# Mutating a nanobody against a PilZ domain protein

The target was a PilZ domain-containing protein from Acidobacteriota.

Target sequence: MTMQSPANTRRWPRYPVNLPVSILLCDGPKEKHVSGLGIEISEGGMSLYAGIPLQPGDLTEIEFSQPHHARITAVVRNRTGYWFGLEFISRLLS

Starting nanobody, numbered sequentially along the chain: QVQLVESGGGLVQAGGSLRLSCAASGSISSISAMGWYRQAPGKERELVAAILILFGLTYYADSVKGRFTISRDNAKNTVYLQMNSLKPEDTAVYYCAARDLITKYDYWGQGTQVTVSS

In silico complex, binder last:
Amino acid sequence: MTMQSPANTRRWPRYPVNLPVSILLCDGPKEKHVSGLGIEISEGGMSLYAGIPLQPGDLTEIEFSQPHHARITAVVRNRTGYWFGLEFISRLLS
Amino acid sequence: QVQLVESGGGLVQAGGSLRLSCAASGSISSISAMGWYRQAPGKERELVAAILILFGLTYYADSVKGRFTISRDNAKNTVYLQMNSLKPEDTAVYYCAARDLITKYDYWGQGTQVTVSS
Repeated sequence: MTMQSPANTRRWPRYPVNLPVSILLCDGPKEKHVSGLGIEISEGGMSLYAGIPLQPGDLTEIEFSQPHHARITAVVRNRTGYWFGLEFISRLLS
Repeated sequence: QVQLVESGGGLVQAGGSLRLSCAASGSISSISAMGWYRQAPGKERELVAAILILFGLTYYADSVKGRFTISRDNAKNTVYLQMNSLKPEDTAVYYCAARDLITKYDYWGQGTQVTVSS
């Protein structure tokens, strides 16, 4: 029997951050970008503050430039006021 | 399916250095995190270092901060762990791990032994 890892007891790290982000809103034929602040990130998600009209289940795209430029497609999973919990659903970099 | 292959383990004296490598292959386009765990005999496996690939951010356990450095070569899909100022307490089997963003599955390598003698 090969060595077995412990049953699913591990979590990948979460980081508190102060990450400026740009949130894509599709408002008619033009892209509209709204500024927000990422406050926690993980291997599969992010929470952020922003003044955006998105609701749980909506798709959006998050863009940031630090430490490098990236765009990530995400779904809103939770919302409380201006706080949003997002789950990433795209592959790496688009 | 993802395969992870570790290398670089061995025997080293306290104060020495080793560099571990983990090469990822297969369906790797949705890997969102990679890192290193270790397990000493009779102990729980613990996270040593990780990279959140989507953000280029690194994590280190307190016991290794300042001594270990994790890095990634995107072109080769390889993650490294540079281990400096090694202590006997660092003796363990070191495992590479990777997280698939889409399936949420964690993949594991076979492990590589690191032994630090006093």

All structures and binding outcomes here are computed predictions, with no affinity measurements behind them.

1. R99M with D106L was predicted to diminish binding sharply. In the parent, at this point the starting nanobody, both CDR3 residues lay against the target's Trp12. Arg99 also reached the target's Glu43, and Asp106 hydrogen-bonded to Trp12. Neither replacement could offer such polar interactions, and the mutant could not be placed reliably on the target.

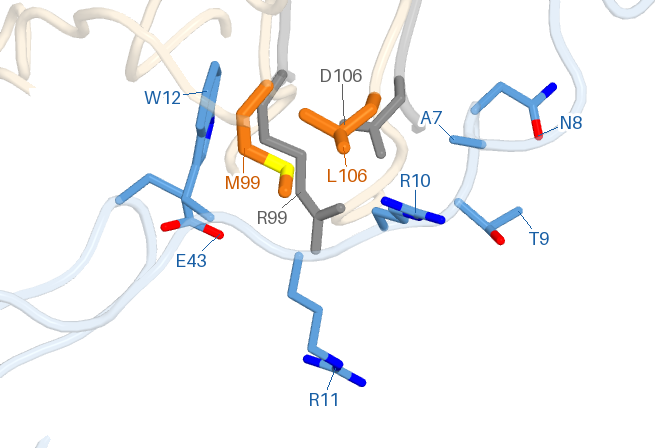
R99M and D106L near the target's Arg11, Trp12 and Glu43, with old side chains in gray, new ones in orange and target residues in blue. Each close-up shows one of several predicted models, with close polar atoms joined by dashes; some don't hold up in repeat predictions, and the text doesn't count them.

2. T58V with I102V left predicted affinity about the same. Position 58 in CDR2 hydrogen-bonded to the target's Tyr15 through its backbone, which valine did equally well. Position 102 in CDR3 only grazed the target's Ile89 before and after. The parent was kept.

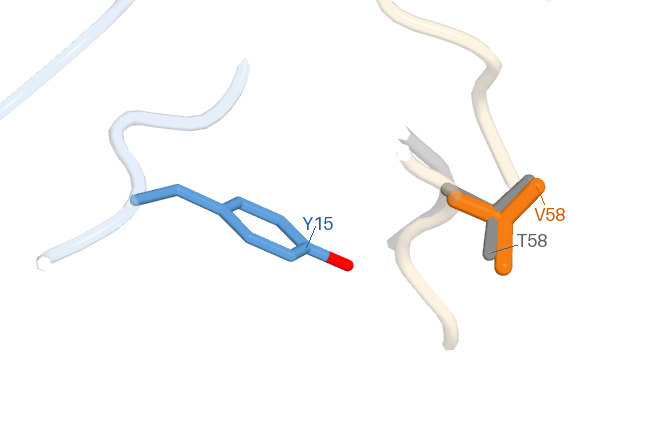
T58V beside the target's Tyr15.

3. With F55N and D106M, predicted affinity fell steeply. The parent's Phe55, in CDR2, sat in a hydrophobic patch formed by the target's Leu19, Ile41, Met46, Phe64 and Phe88. Small, polar asparagine seems a poor match for that surface, but methionine also removed Asp106's hydrogen-bonding group. No dependable complex emerged to separate the two effects.

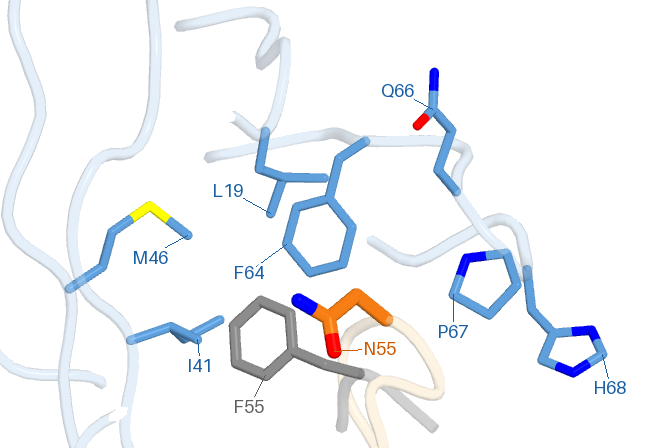
F55N with the target's Leu19, Ile41, Met46 and Phe64.

4. The modelled interface deteriorated with S32E and A33F in CDR1. Glu32 traded serine's hydrogen bond to the backbone of the target's Glu43 for a salt bridge with Arg91. Phe33 spread beyond the target's Trp12 to Tyr15, Ser42 and Glu43. However, the nanobody shifted, and its Leu52 lost the target's Pro13, Ser42 and Glu43, suggesting that the ring crowded a neighbor out.

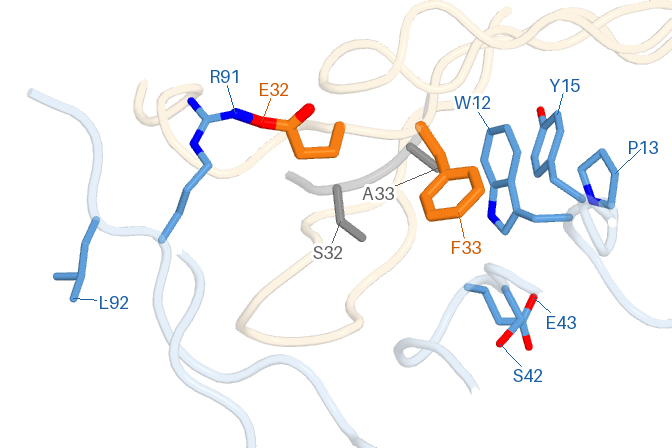
S32E and A33F among the target's Trp12, Tyr15, Glu43 and Arg91.

5. L52V plus F55Y lowered predicted affinity. The shorter Val52 kept the target's Tyr15 and Ser42 but no longer reached Pro13 or Glu43. Tyr55 left the target's Met46 and Phe88 for Gln66 and Pro67, perhaps because its hydroxyl preferred the edge of the hydrophobic patch. The nanobody's Leu57 also lost the target's Ile41.

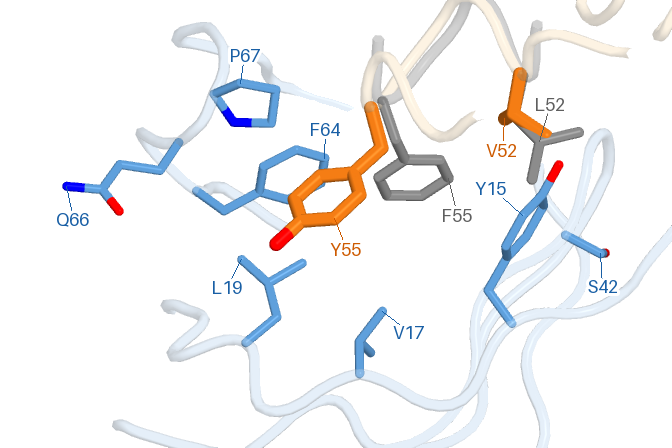
L52V and F55Y with the target's Tyr15, Leu19, Phe64, Gln66 and Pro67.

6. I31L and F55M made little difference to predicted binding. Position 31 in CDR1 had no lasting contact with either side chain. Met55 held on to the target's Ile41, Phe64 and Phe88, exchanging Leu19 and Met46 for Ile72. A sizeable nonpolar side chain could apparently serve here without being aromatic. The parent stayed.

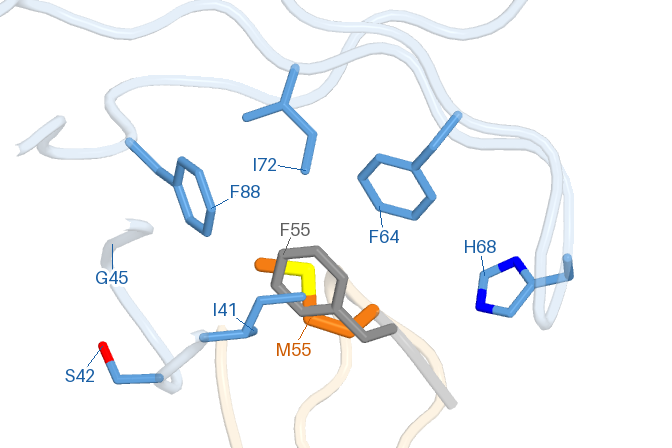
F55M among the target's Ile41, Phe64, Ile72 and Phe88.

7. Predicted affinity decreased with A33M and L54K. In CDR2, Leu54 had rested on the target's Ile72 and Phe88, whereas the charged lysine left these greasy residues for Leu92. Met33 added the target's Pro13, Tyr15 and Glu43, but the nanobody's Leu52 lost Pro13 and its Thr58 lost the bond to Tyr15. As with Phe33, a bigger residue gained contacts while its neighbors gave some up.

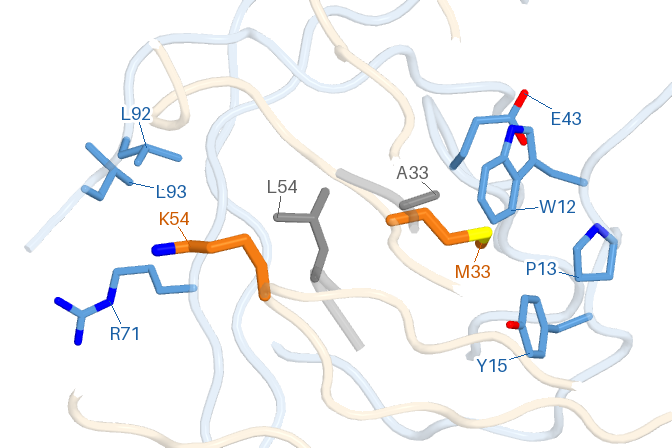
A33M and L54K with the target's Trp12, Pro13, Tyr15 and Leu92.

8. S32V and G35P were predicted to diminish binding severely, and the model found no trustworthy arrangement for the complex. Valine lacked the hydroxyl that had linked Ser32 to the backbone of the target's Glu43. Gly35 had only brushed the target's Trp12, but proline restricts the backbone and could have distorted the nanobody's own strand.

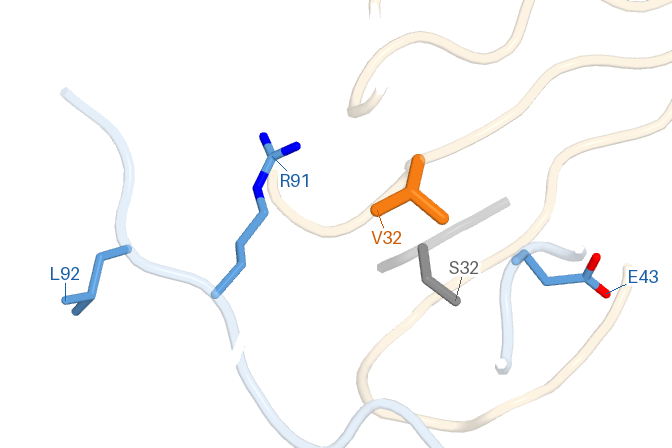
S32V near the target's Glu43, Arg91 and Leu92.

9. For S29F with I102N, predicted affinity was essentially unchanged. Position 29 in CDR1 went from skimming the target's Leu92 to skimming Leu93. Asn102 formed a hydrogen bond with the target's Ser90, while the nanobody's Phe55 lost Met46. The new bond at the rim brought no net benefit, and the parent was retained.

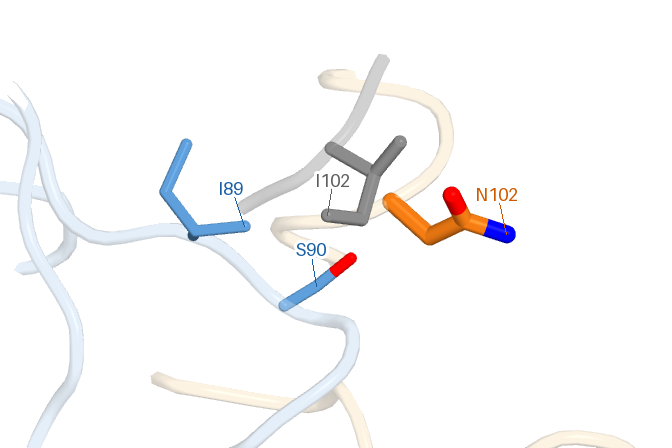
I102N beside the target's Ile89 and Ser90.

10. L52I with F55R gave much lower predicted affinity, with no reliable binding geometry. Arginine would have brought a charge to the hydrophobic patch that Phe55 covered, a likely penalty. Isoleucine also moved the branch point of a side chain fitted among the target's Pro13, Tyr15, Ser42 and Glu43, and may have contributed.

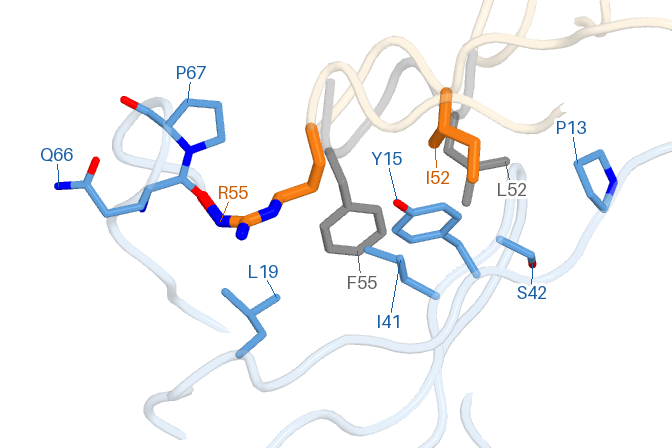
L52I and F55R with the target's Pro13, Tyr15, Leu19 and Ile41.

11. Under L57M and D106N, the modelled interface deteriorated. Met57 in CDR2 kept the target's Ile41 and added Tyr15, though the nanobody's Leu54 lost Ile72. Asn106 preserved the hydrogen bond to the target's Trp12 but no longer nestled against it. The setback was milder than in the mutants carrying Leu106 or Met106, which hints that the bond mattered but was not enough alone.

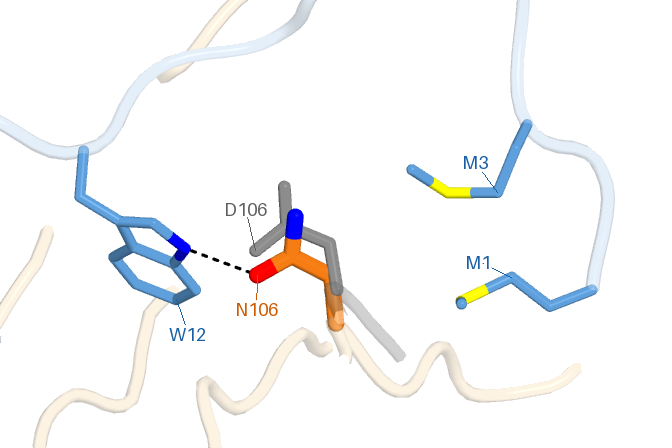
D106N with the target's Met1, Met3 and Trp12.

12. A50M and K104R caused a large decrease in predicted affinity, and the mutant's position on the target was uncertain. Ala50 in CDR2 had sat directly against the target's Trp12 and Pro13, where methionine probably had too little room. Arginine kept the charge that Lys104 in CDR3 used in a salt bridge with the target's Glu87, although its different shape could also have hurt.

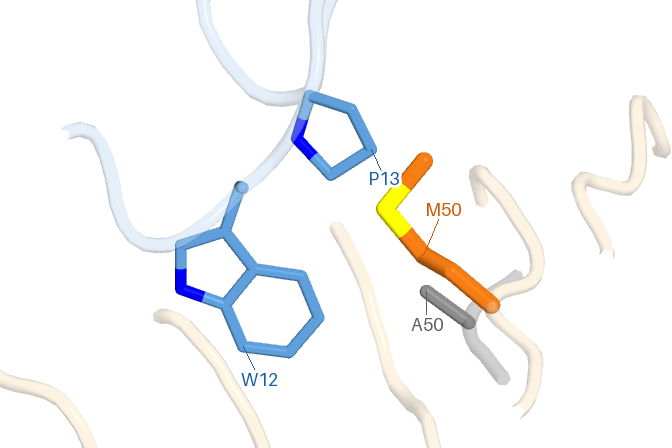
A50M against the target's Trp12 and Pro13.

13. M34E with R99Y was predicted to boost binding. Tyr99 contacted the target's Trp12 and Glu43, as arginine had, and position 34 in CDR1 still only brushed Trp12. Farther away, the nanobody's Leu54 exchanged the target's Phe88 for Phe64 and Ala70, while Leu52 lost Pro13 and Phe55 lost Met46. These contacts did not clearly explain the gain. The mutant became the parent.

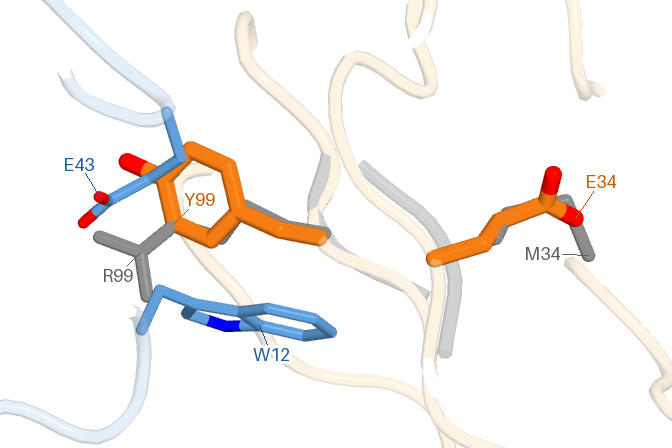
M34E and R99Y near the target's Trp12 and Glu43.

14. Predicted affinity was lower with A50S and L52Y. Ser50 kept the target's Trp12 but lost Pro13. Tyr52 reached Pro13 and hydrogen-bonded to its backbone, yet gave up Glu43, and the nanobody's Leu54 slipped off Ala70. The original nonpolar pair seemed to fit this surface better, despite making no such bond.

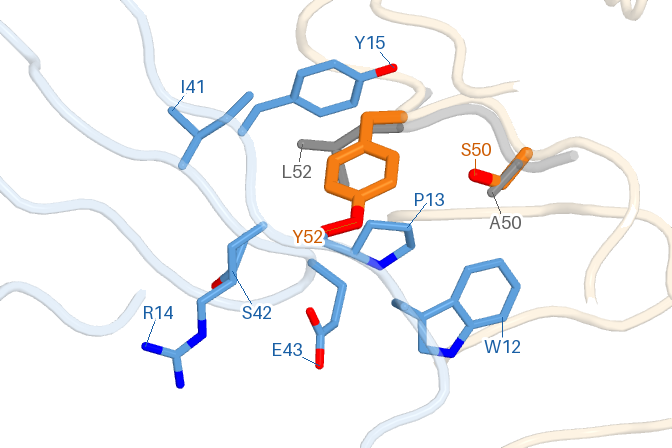
A50S and L52Y with the target's Trp12, Pro13, Tyr15 and Glu43.

15. A98G and Y99W left the modelled interface about as good as the parent's. Position 98 in CDR3 remained only marginally in touch with the target's Trp12. Trp99 met Trp12 and Glu43 just as tyrosine did, so the larger ring appeared to be tolerated without adding anything. Neither mutation was carried forward.

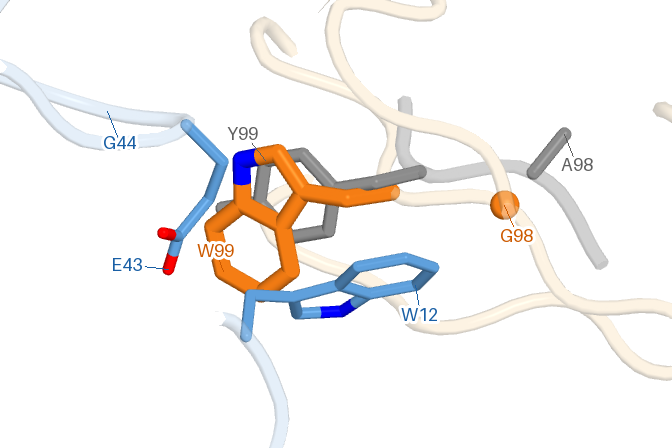
A98G and Y99W with the target's Trp12, Glu43 and Gly44.

16. S30Q with D106W decreased predicted affinity greatly. In this parent, Asp106 formed a salt bridge with the target's Arg11 as well as its hydrogen bond to Trp12. Tryptophan lost both and simply leaned on Trp12 and Glu43. The framework's Tyr37 also lost its bond to the Arg11 backbone, and Ala97 came away from Trp12. Gln30 in CDR1 newly touched the target's Ser90 and bonded to the Arg91 backbone, evidently without making up the difference.

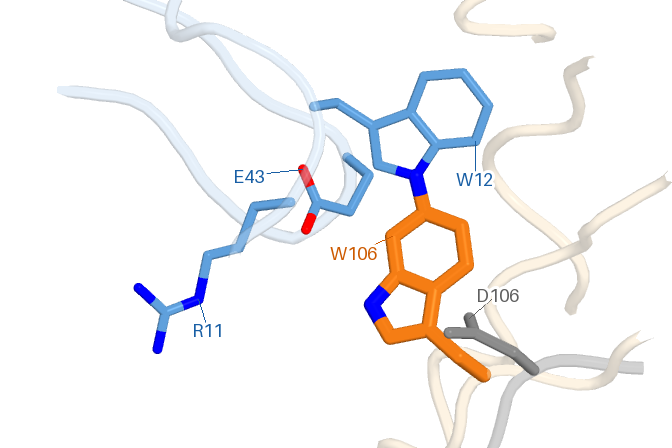
D106W with the target's Arg11, Trp12 and Glu43.

17. S29A and F55S were predicted to diminish binding. Position 29 gave up only a glancing contact with the target's Arg91. The likelier cause was Ser55, which made only faint contact where phenylalanine had covered the target's Leu19, Ile41, Phe64 and Phe88. The nanobody's Leu54 moved back to Phe88, abandoning Phe64 and Ala70.

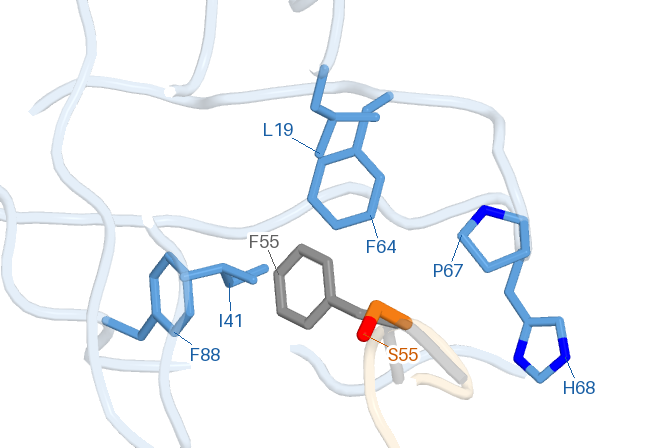
F55S with the target's Leu19, Ile41, Phe64 and Phe88.

18. With S32I and Y99R, predicted affinity increased. Ile32 replaced serine's hydrogen bond with close contact against the target's Glu43 and Phe88. The restored Arg99 lay against Trp12 and Glu43 and now formed a salt bridge with the latter, while the nanobody's Asp106 settled closer against Trp12. Added nonpolar contact and charge pairing could each have helped. This mutant became the parent.

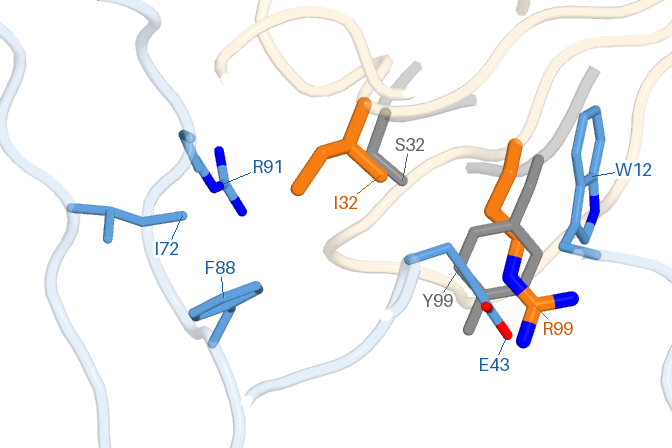
S32I and Y99R with the target's Trp12, Glu43 and Phe88.

Mutant 18 was the best design overall, with a confidently modelled interface and far higher predicted affinity than the start. Because position 99 had returned to arginine, it differed from the starting nanobody only by S32I and M34E, neither of which was tested alone.

Final nanobody: QVQLVESGGGLVQAGGSLRLSCAASGSISSIIAEGWYRQAPGKERELVAAILILFGLTYYADSVKGRFTISRDNAKNTVYLQMNSLKPEDTAVYYCAARDLITKYDYWGQGTQVTVSS

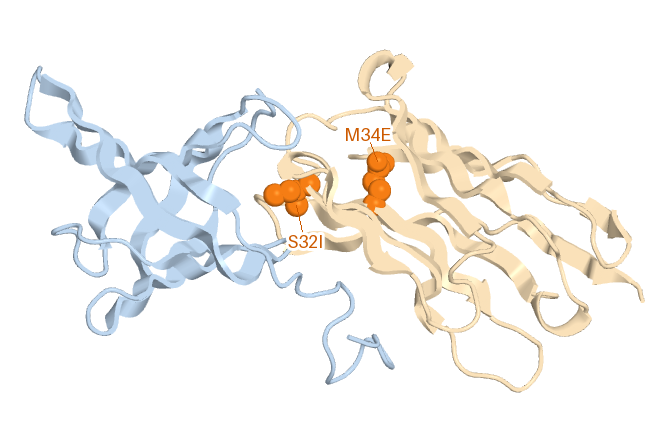
The whole final complex, with the target in pale blue, the nanobody in pale orange and the side chains that differ from the start as orange spheres.

So what did this target want? Mutations always came in pairs, so the lessons are inferences, but the predictions favored two main grips. One was hydrophobic: the nanobody's Leu54 and Phe55 covered the patch around the target's Leu19, Ile41, Phe64, Ile72 and Phe88, flanked by Leu52 and Leu57. Methionine was tolerated at 55, whereas mutants with polar or charged residues at 54 or 55, or any tested replacement for Leu52, fared worse.

The other grip surrounded the target's Arg11, Trp12 and Pro13. The predictions favored small alanines at the nanobody's positions 33 and 50, and aspartate at 106, where every replacement came with a predicted loss. Position 99 accepted arginine or an aromatic ring against Trp12, with arginine also able to pair with the target's Glu43.

Beyond these, the predictions favored keeping Ile32 against the target's Phe88, Lys104 opposite Glu87, and Glu34, whose role remained unexplained. They argued against bulk beside Trp12 at 33, 50 or 106, proline at 35, and trading central contacts for new hydrogen bonds at the rim.